# Tuning a nanobody against Streptomyces teichoic acid biosynthesis protein C

The starting design was a 121-residue nanobody set against strands, loops and a short helical stretch of Streptomyces teichoic acid biosynthesis protein C.

Target: MARFKFANGAVLTPDSHLVTRFDPVPGSDHNTVAIDPVNSRLAHRHRVSGTWKLGLHDLATFKAGTFTPLATITQPAVLTGPTFQGYTSLGQYLYTLDGNAYTYDSTTGNRTSDNNTYVTTIDWNTGTVVERALTKAGESLFYREPEGLAIQIPDISNPAAARLHIGFGSEESLSQTDKKASFYYKDALI

Starting nanobody: QVQLVESGGGLVQAGGSLRLSCTASGYTLSNFMLAWYRQAPGKERELVAAIYVRGFTEYADSVKGRFTISRDNTKNTVSLQMDSLKPEDTAVYYCNADRVGGIGLEAYNFWGQGTQVTVSS

Structure prediction before any mutation:
Amino acid sequence: MARFKFANGAVLTPDSHLVTRFDPVPGSDHNTVAIDPVNSRLAHRHRVSGTWKLGLHDLATFKAGTFTPLATITQPAVLTGPTFQGYTSLGQYLYTLDGNAYTYDSTTGNRTSDNNTYVTTIDWNTGTVVERALTKAGESLFYREPEGLAIQIPDISNPAAARLHIGFGSEESLSQTDKKASFYYKDALI
Amino acid sequence: QVQLVESGGGLVQAGGSLRLSCTASGYTLSNFMLAWYRQAPGKERELVAAIYVRGFTEYADSVKGRFTISRDNTKNTVSLQMDSLKPEDTAVYYCNADRVGGIGLEAYNFWGQGTQVTVSS
Repeated sequence: MARFKFANGAVLTPDSHLVTRFDPVPGSDHNTVAIDPVNSRLAHRHRVSGTWKLGLHDLATFKAGTFTPLATITQPAVLTGPTFQGYTSLGQYLYTLDGNAYTYDSTTGNRTSDNNTYVTTIDWNTGTVVERALTKAGESLFYREPEGLAIQIPDISNPAAARLHIGFGSEESLSQTDKKASFYYKDALI
Repeated sequence: QVQLVESGGGLVQAGGSLRLSCTASGYTLSNFMLAWYRQAPGKERELVAAIYVRGFTEYADSVKGRFTISRDNTKNTVSLQMDSLKPEDTAVYYCNADRVGGIGLEAYNFWGQGTQVTVSS
């Protein structure tokens, strides 16, 4: 993995001294992270020997170069078939996003795929899938594809107002001439 | 150590019914997500149905309205009632029990050996 401090206008190259490289899980690949700033935690999704895992870490410990997780989960088997599109974590809960772009009949212009975007809620404390919910958010968008999942905190002094946001890619029309990004939020986290 | 044992597979005519059952030994499954998967020759293994700890269910589109998953935590079992069977339902059916891990909890993912379901036309 790589880490660097954000600076507006900075130029970073692969060999820049401003980039720190590290290996939080030896032999892992496809490493990504999601930060929980409210609880000072980090979720780390990675693959080890073909198995997807997510580690929960204390943020300060992780930044200091100690990579012992608070918990490790194996990605639930139900997520193996669908296209994984993103994840985020807030306190006790891990949220994952999966789904595919809508498909269309090229002759009729009719949509041929059903809604297939799911948000899956996983409880770090109990090791359970708490919810796996189909969302119809943005259902009318052309070529809608789920693209990402994040926690929004509109007011840092009120973390209870945190919202789960889903980002979709789509097209302006069936002609696929202009790409759009749309953001929807869930009123309750659990 | 832990064994998932499927039963209830066999040969049935199209339009018929079967009930698959899966019983665990060596572990209590009450805090596991339970599922049935199937694999036809030359195809990838696919989810058929899942039942979560809190009791909500998920089904593949191809089986909705025909198949029903259920769990009995007192008998440590998960079942799949398969009605209105079609030749395309022919596959090996696998029981799965999944606990993803957590704080102070190890992850476990157990699979049964599979049971053959054959639907004749």

All structures and binding outcomes here were computed, and none was measured. Numbering runs sequentially along each chain, without an antibody scheme.

The binder's CDR3 lay against target A71–P76 and W124–G127, making backbone hydrogen bonds through V100, G101 and I103. CDR2 covered target T128–R132, with a salt bridge from binder E58 to R132. Binder M33, Y37 and L47 met the helical stretch at target A77 and V78. Each round was built on the best design so far, called the reference.

## 1. V100Y and L105V

The V100Y/L105V variant had much lower predicted affinity than the starting reference. V100 had rested against target I73, P76 and G127, and L105 against T126. Afterwards the binder could not be placed reliably. Tyrosine may have been too bulky, though shortening L105 could also have mattered.

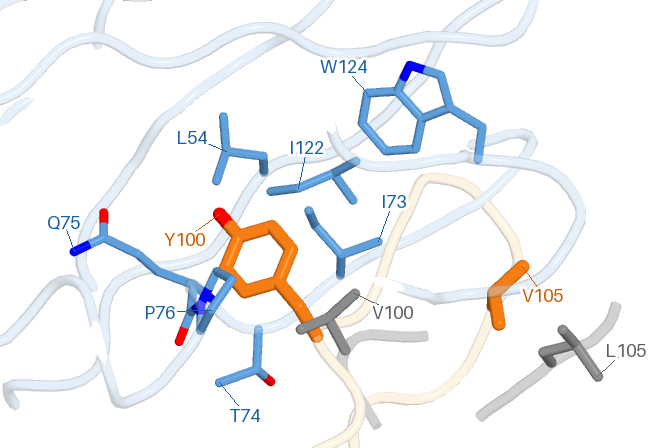
V100Y and L105V overlaid on the reference pose near target I73, P76 and W124, with old side chains gray, new ones orange and target residues blue. Dashes in these pictures mark polar contacts in a single prediction; some don't hold up in repeat predictions, and the text doesn't count them.

## 2. G102M and G104Q

Consider G102M with G104Q: relative to the reference, predicted affinity was sharply lowered. G102 had grazed target A71–I73, W124 and G127, while G104 had no consistent partner. No dependable binding mode emerged, perhaps because the loop needed glycine's small size or flexibility at one or both positions.

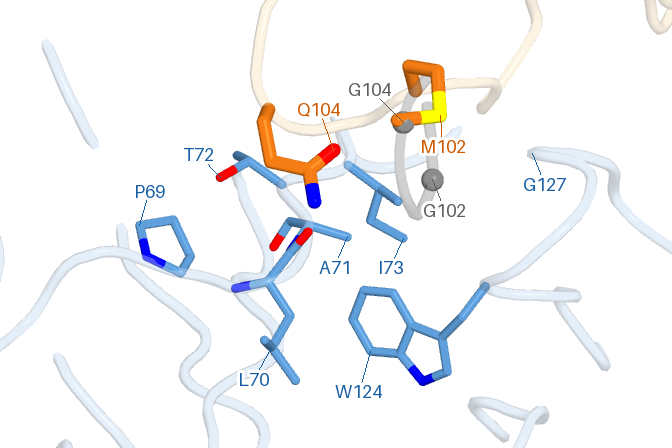
G102M and G104Q on the reference pose, beside target A71–I73 and W124.

## 3. R99Y and G102N

Against the target, R99Y with G102N made for a far worse predicted binder. Both original residues had only brushed the target, each reaching G127, yet the variant's placement became uncertain. Such light contacts did not explain so large a loss.

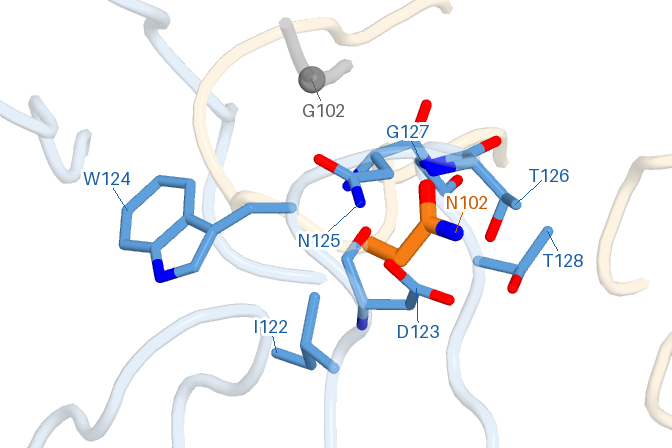
G102N on the reference pose, beside target I122–T128.

## 4. E58M and V100G

Following E58M and V100G, the target was expected to be bound far more weakly than by the reference. Methionine could not keep the salt bridge to target R132, and glycine had no side chain to lay against I73 and P76. Either loss might explain why no convincing complex appeared.

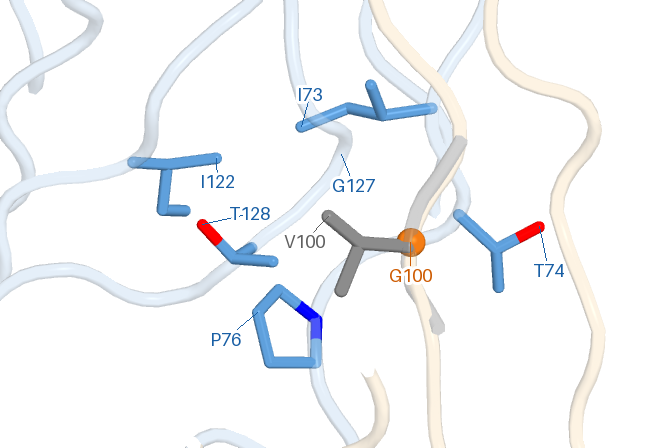
V100G on the reference pose, near target I73, P76 and G127.

## 5. F56L and G101L

For F56L with G101L, computed binding was much lower. F56 had covered target V130 and E131, and G101 had shared a backbone hydrogen bond with G127. The variant lacked a clear orientation, possibly from losing the aromatic surface, crowding that bond, or both.

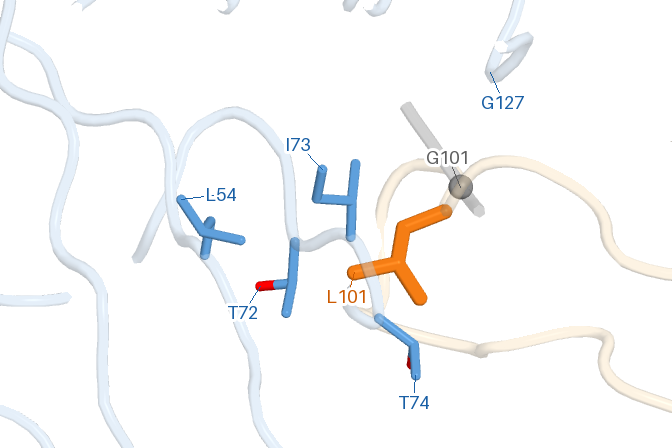
G101L on the reference pose, near target T72–T74 and G127.

## 6. G102S

Variant G102S had far lower predicted affinity than the reference. Even this small replacement, where glycine had skimmed target A71–I73, W124 and G127, left no trustworthy binding geometry. Position 102 probably had almost no spare room or needed backbone angles that favor glycine.

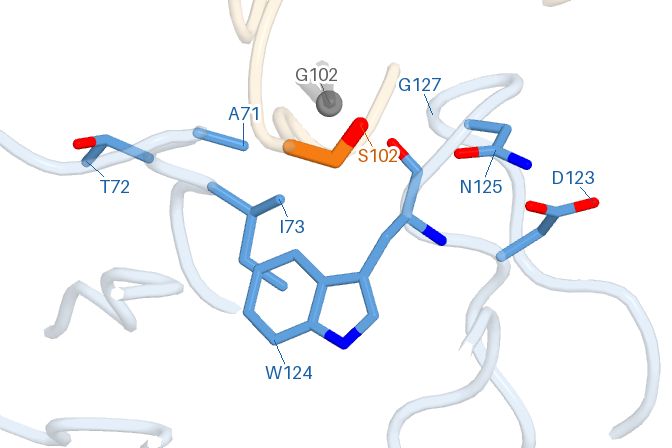
G102S on the reference pose, among target A71–I73, W124 and G127.

## 7. D98K and I103T

Consider D98K with I103T: modelled affinity fell far below the reference, and the docking became doubtful. D98 had hydrogen-bonded to the backbone of target A77, a likely acceptor role that lysine cannot fill. Threonine also offered less nonpolar surface where I103 had met target L56, A71 and W124. The effects could not be separated.

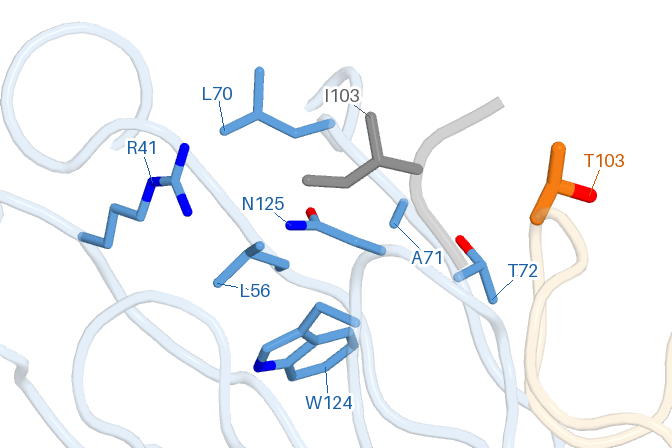
I103T on the reference pose, near target L56, A71 and W124.

## 8. A50G and Y52F

Together, A50G and Y52F made for a much poorer predicted binder, with no well-defined placement. A50 had lightly touched target V78, and Y52 had leaned on V129 and R132. Only a methyl and a hydroxyl were removed, and the contacts did not reveal which mattered.

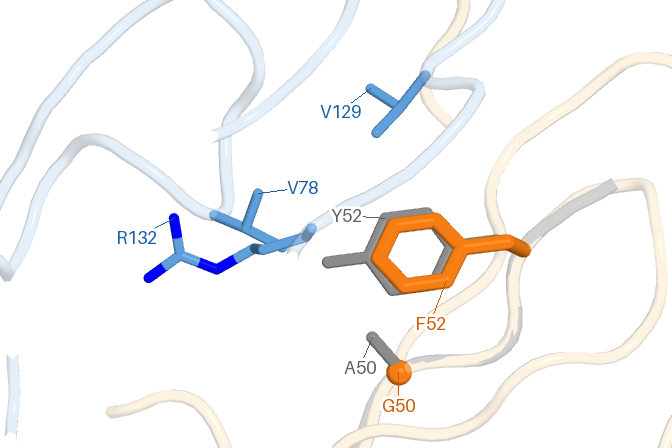
A50G and Y52F on the reference pose, with target V78, V129 and R132.

## 9. G101F

Following G101F, the target was predicted to be bound far less well than by the reference. Glycine's backbone had bonded to target G127, whereas the variant found no reliable fit. A large ring plausibly blocked that close approach or distorted the loop.

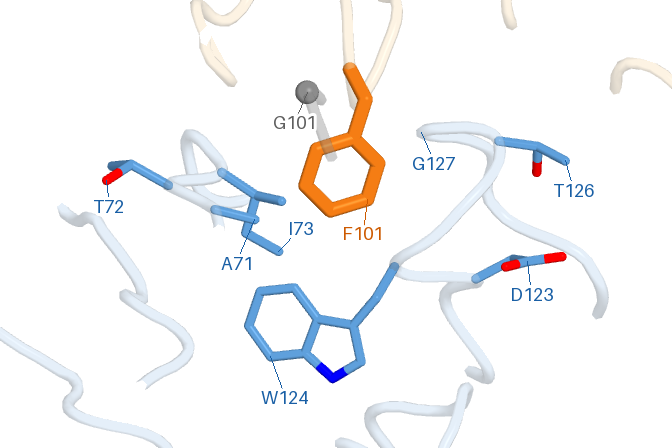
G101F on the reference pose, near target I73, W124 and G127.

## 10. Y52H and R99K

For Y52H with R99K, predicted binding dropped steeply, leaving the complex unresolved. Histidine offered a smaller, more polar ring to target V129 and R132. Lysine kept the charge of R99, which had scarcely reached target G127. That made histidine the likelier cause, though it was not tested alone.

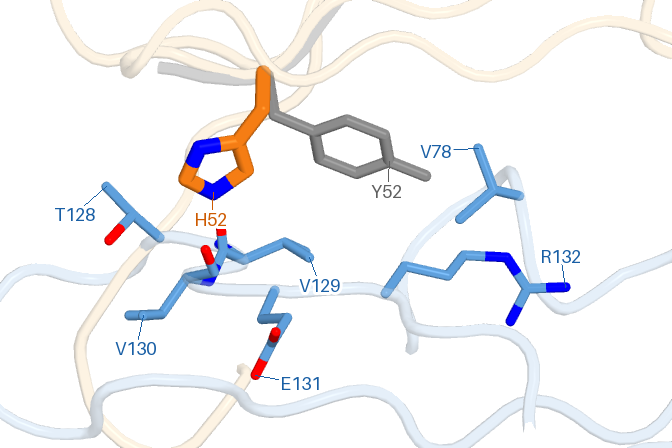
Y52H on the reference pose, with target V78 and T128–R132.

## 11. Y52F and I103R

The Y52F/I103R variant had much higher predicted affinity than the reference and took its place. F52 kept target V129 and exchanged R132 for V78, putting a nonpolar ring against two valines. R103 gave up packing with target L56, A71 and W124, but kept the backbone bond to W124 and added both a backbone bond and packing with N125.

Elsewhere, binder F56 gained contact with target V129 and binder V100 with T74, while G101 lost its backbone bond to G127. Neither replacement could be credited alone. Y52F had also appeared in round 8, so its accompanying replacement evidently mattered.

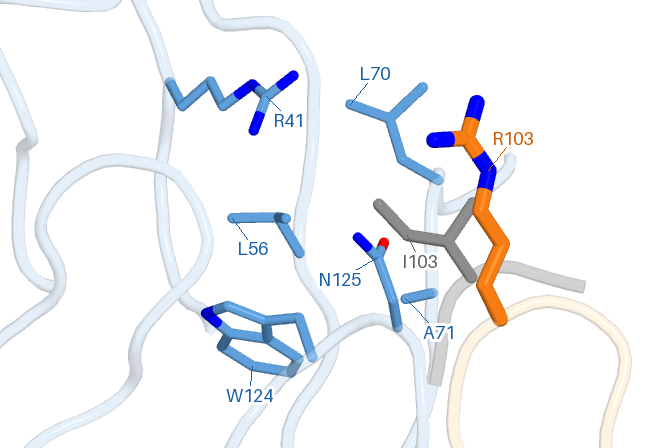
I103R with target R41, L56, A71, W124 and N125.

## 12. L105R

Consider L105R: relative to the new reference, predicted affinity was greatly lowered. Leucine had lain against target T126, and with arginine no credible arrangement was found. A long, charged side chain may have suited that contact poorly, particularly with binder R103 nearby in the loop.

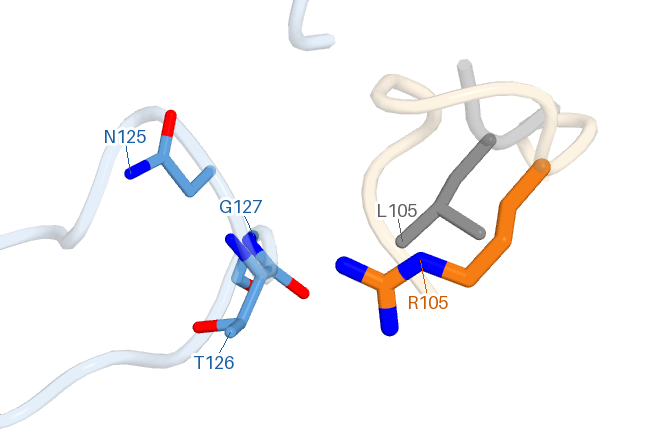
L105R on the reference pose, beside target N125–G127.

## 13. G102V

Against the target, G102V made for a far weaker modelled binder. In this reference, G102 shared a backbone hydrogen bond with target T72, and valine left the binding mode uncertain. As with serine, limited space or backbone strain was the likely obstacle.

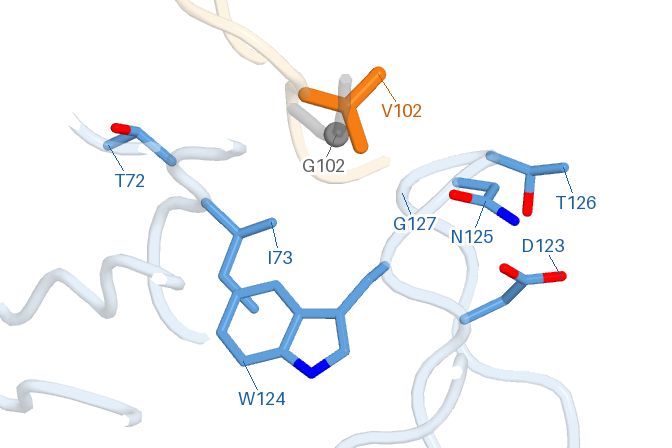
G102V with target T72, I73 and D123–G127.

## 14. V53D and L105Q

Following V53D and L105Q, the target was expected to be held much less tightly than by the reference. V53 had contacted target T128, and L105 had contacted T126. The variant had no secure placement, suggesting that at least one of these threonines preferred a nonpolar neighbor.

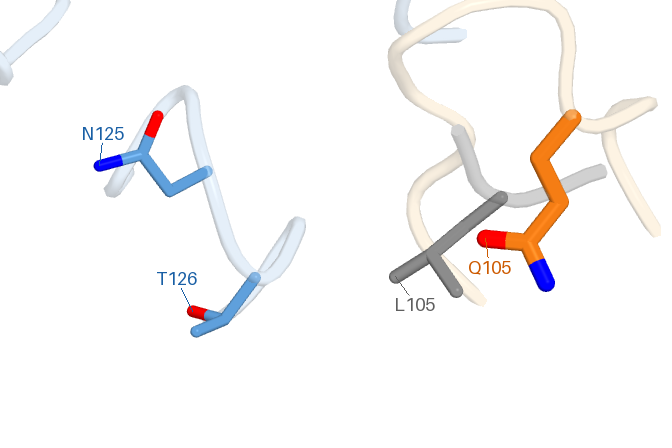
L105Q on the reference pose, beside target N125 and T126.

## 15. A50F and G101L

For A50F with G101L, computed binding was far lower, and the interface could not be modelled reliably. A50 had just reached target V78, while G101 had grazed T72, I73, T126 and G127. Both replacements added bulk where light contact may not have meant free space.

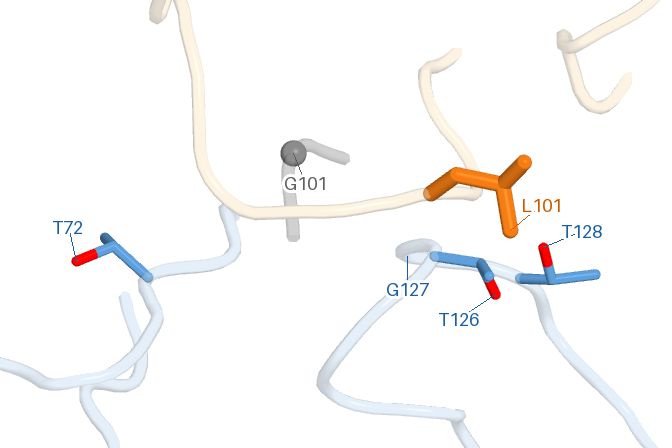
G101L on the reference pose, near target T72 and T126–T128.

## 16. V100T

Variant V100T had higher predicted affinity than the reference and was carried forward. Threonine kept the backbone bond to target T74 and the packing against P76. It lost valine's packing with I73, T74 and G127, but hydrogen-bonded to the backbone of G127. Its similar branched shape probably preserved the fit while its hydroxyl satisfied a polar backbone group.

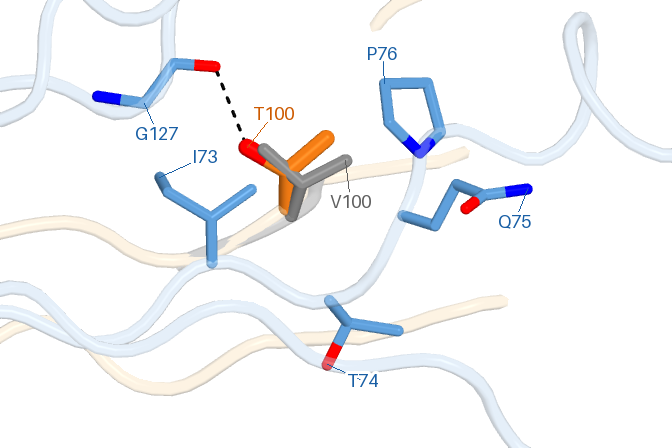
V100T with target I73–P76 and G127.

## 17. F52L and F56D

Consider F52L with F56D: predicted affinity was heavily reduced from the reference, with no convincing bound structure. F52 had spanned target V78 and V129, and F56 had covered V129–E131. Losing both rings likely weakened that packing, and aspartate may also have been repelled by target E131.

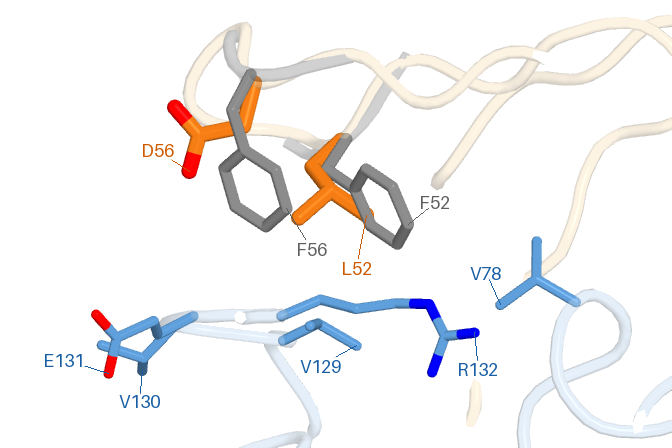
F52L and F56D on the reference pose, with target V78 and V129–R132.

## The resulting design and what this target wants

The best design carried Y52F, V100T and I103R, and was predicted to bind far better than the start, with a confidently modelled interface.

Final nanobody: QVQLVESGGGLVQAGGSLRLSCTASGYTLSNFMLAWYRQAPGKERELVAAIFVRGFTEYADSVKGRFTISRDNTKNTVSLQMDSLKPEDTAVYYCNADRTGGRGLEAYNFWGQGTQVTVSS

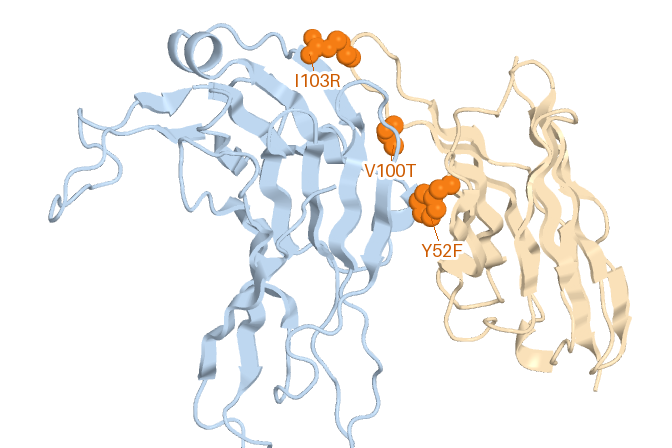
The final complex, with the target pale blue, the binder pale orange and the side chains from Y52F, V100T and I103R as orange spheres.

The predictions favored a CDR3 that hydrogen-bonded to the target's backbone: binder D98 to A77, T100 to T74 and G127, G102 to T72, and R103 to W124 and N125. Small, hydroxyl-bearing threonine at 100 was the only gain isolated to one replacement. Arginine at 103 was favored together with F52, despite lying near the like charge of target R41.

Around that loop, the preferred design kept aromatic rings at 52 and 56 over target V78, V129 and V130, and aliphatic L47, V53 and L105 against V78, T128 and T126, respectively. Acidic E58 paired with target R132, binder Y37 bonded to the backbone of A77, and binder R54 rested on V130.

The clearest things to avoid, each predicted to be costly alone, were replacing glycine at 102, adding a bulky ring at 101 and putting arginine at 105. Removing the CDR2 rings or the acids at 58 and 98, or placing tyrosine or glycine at 100, also fared badly, but only in paired replacements, so those warnings were less certain.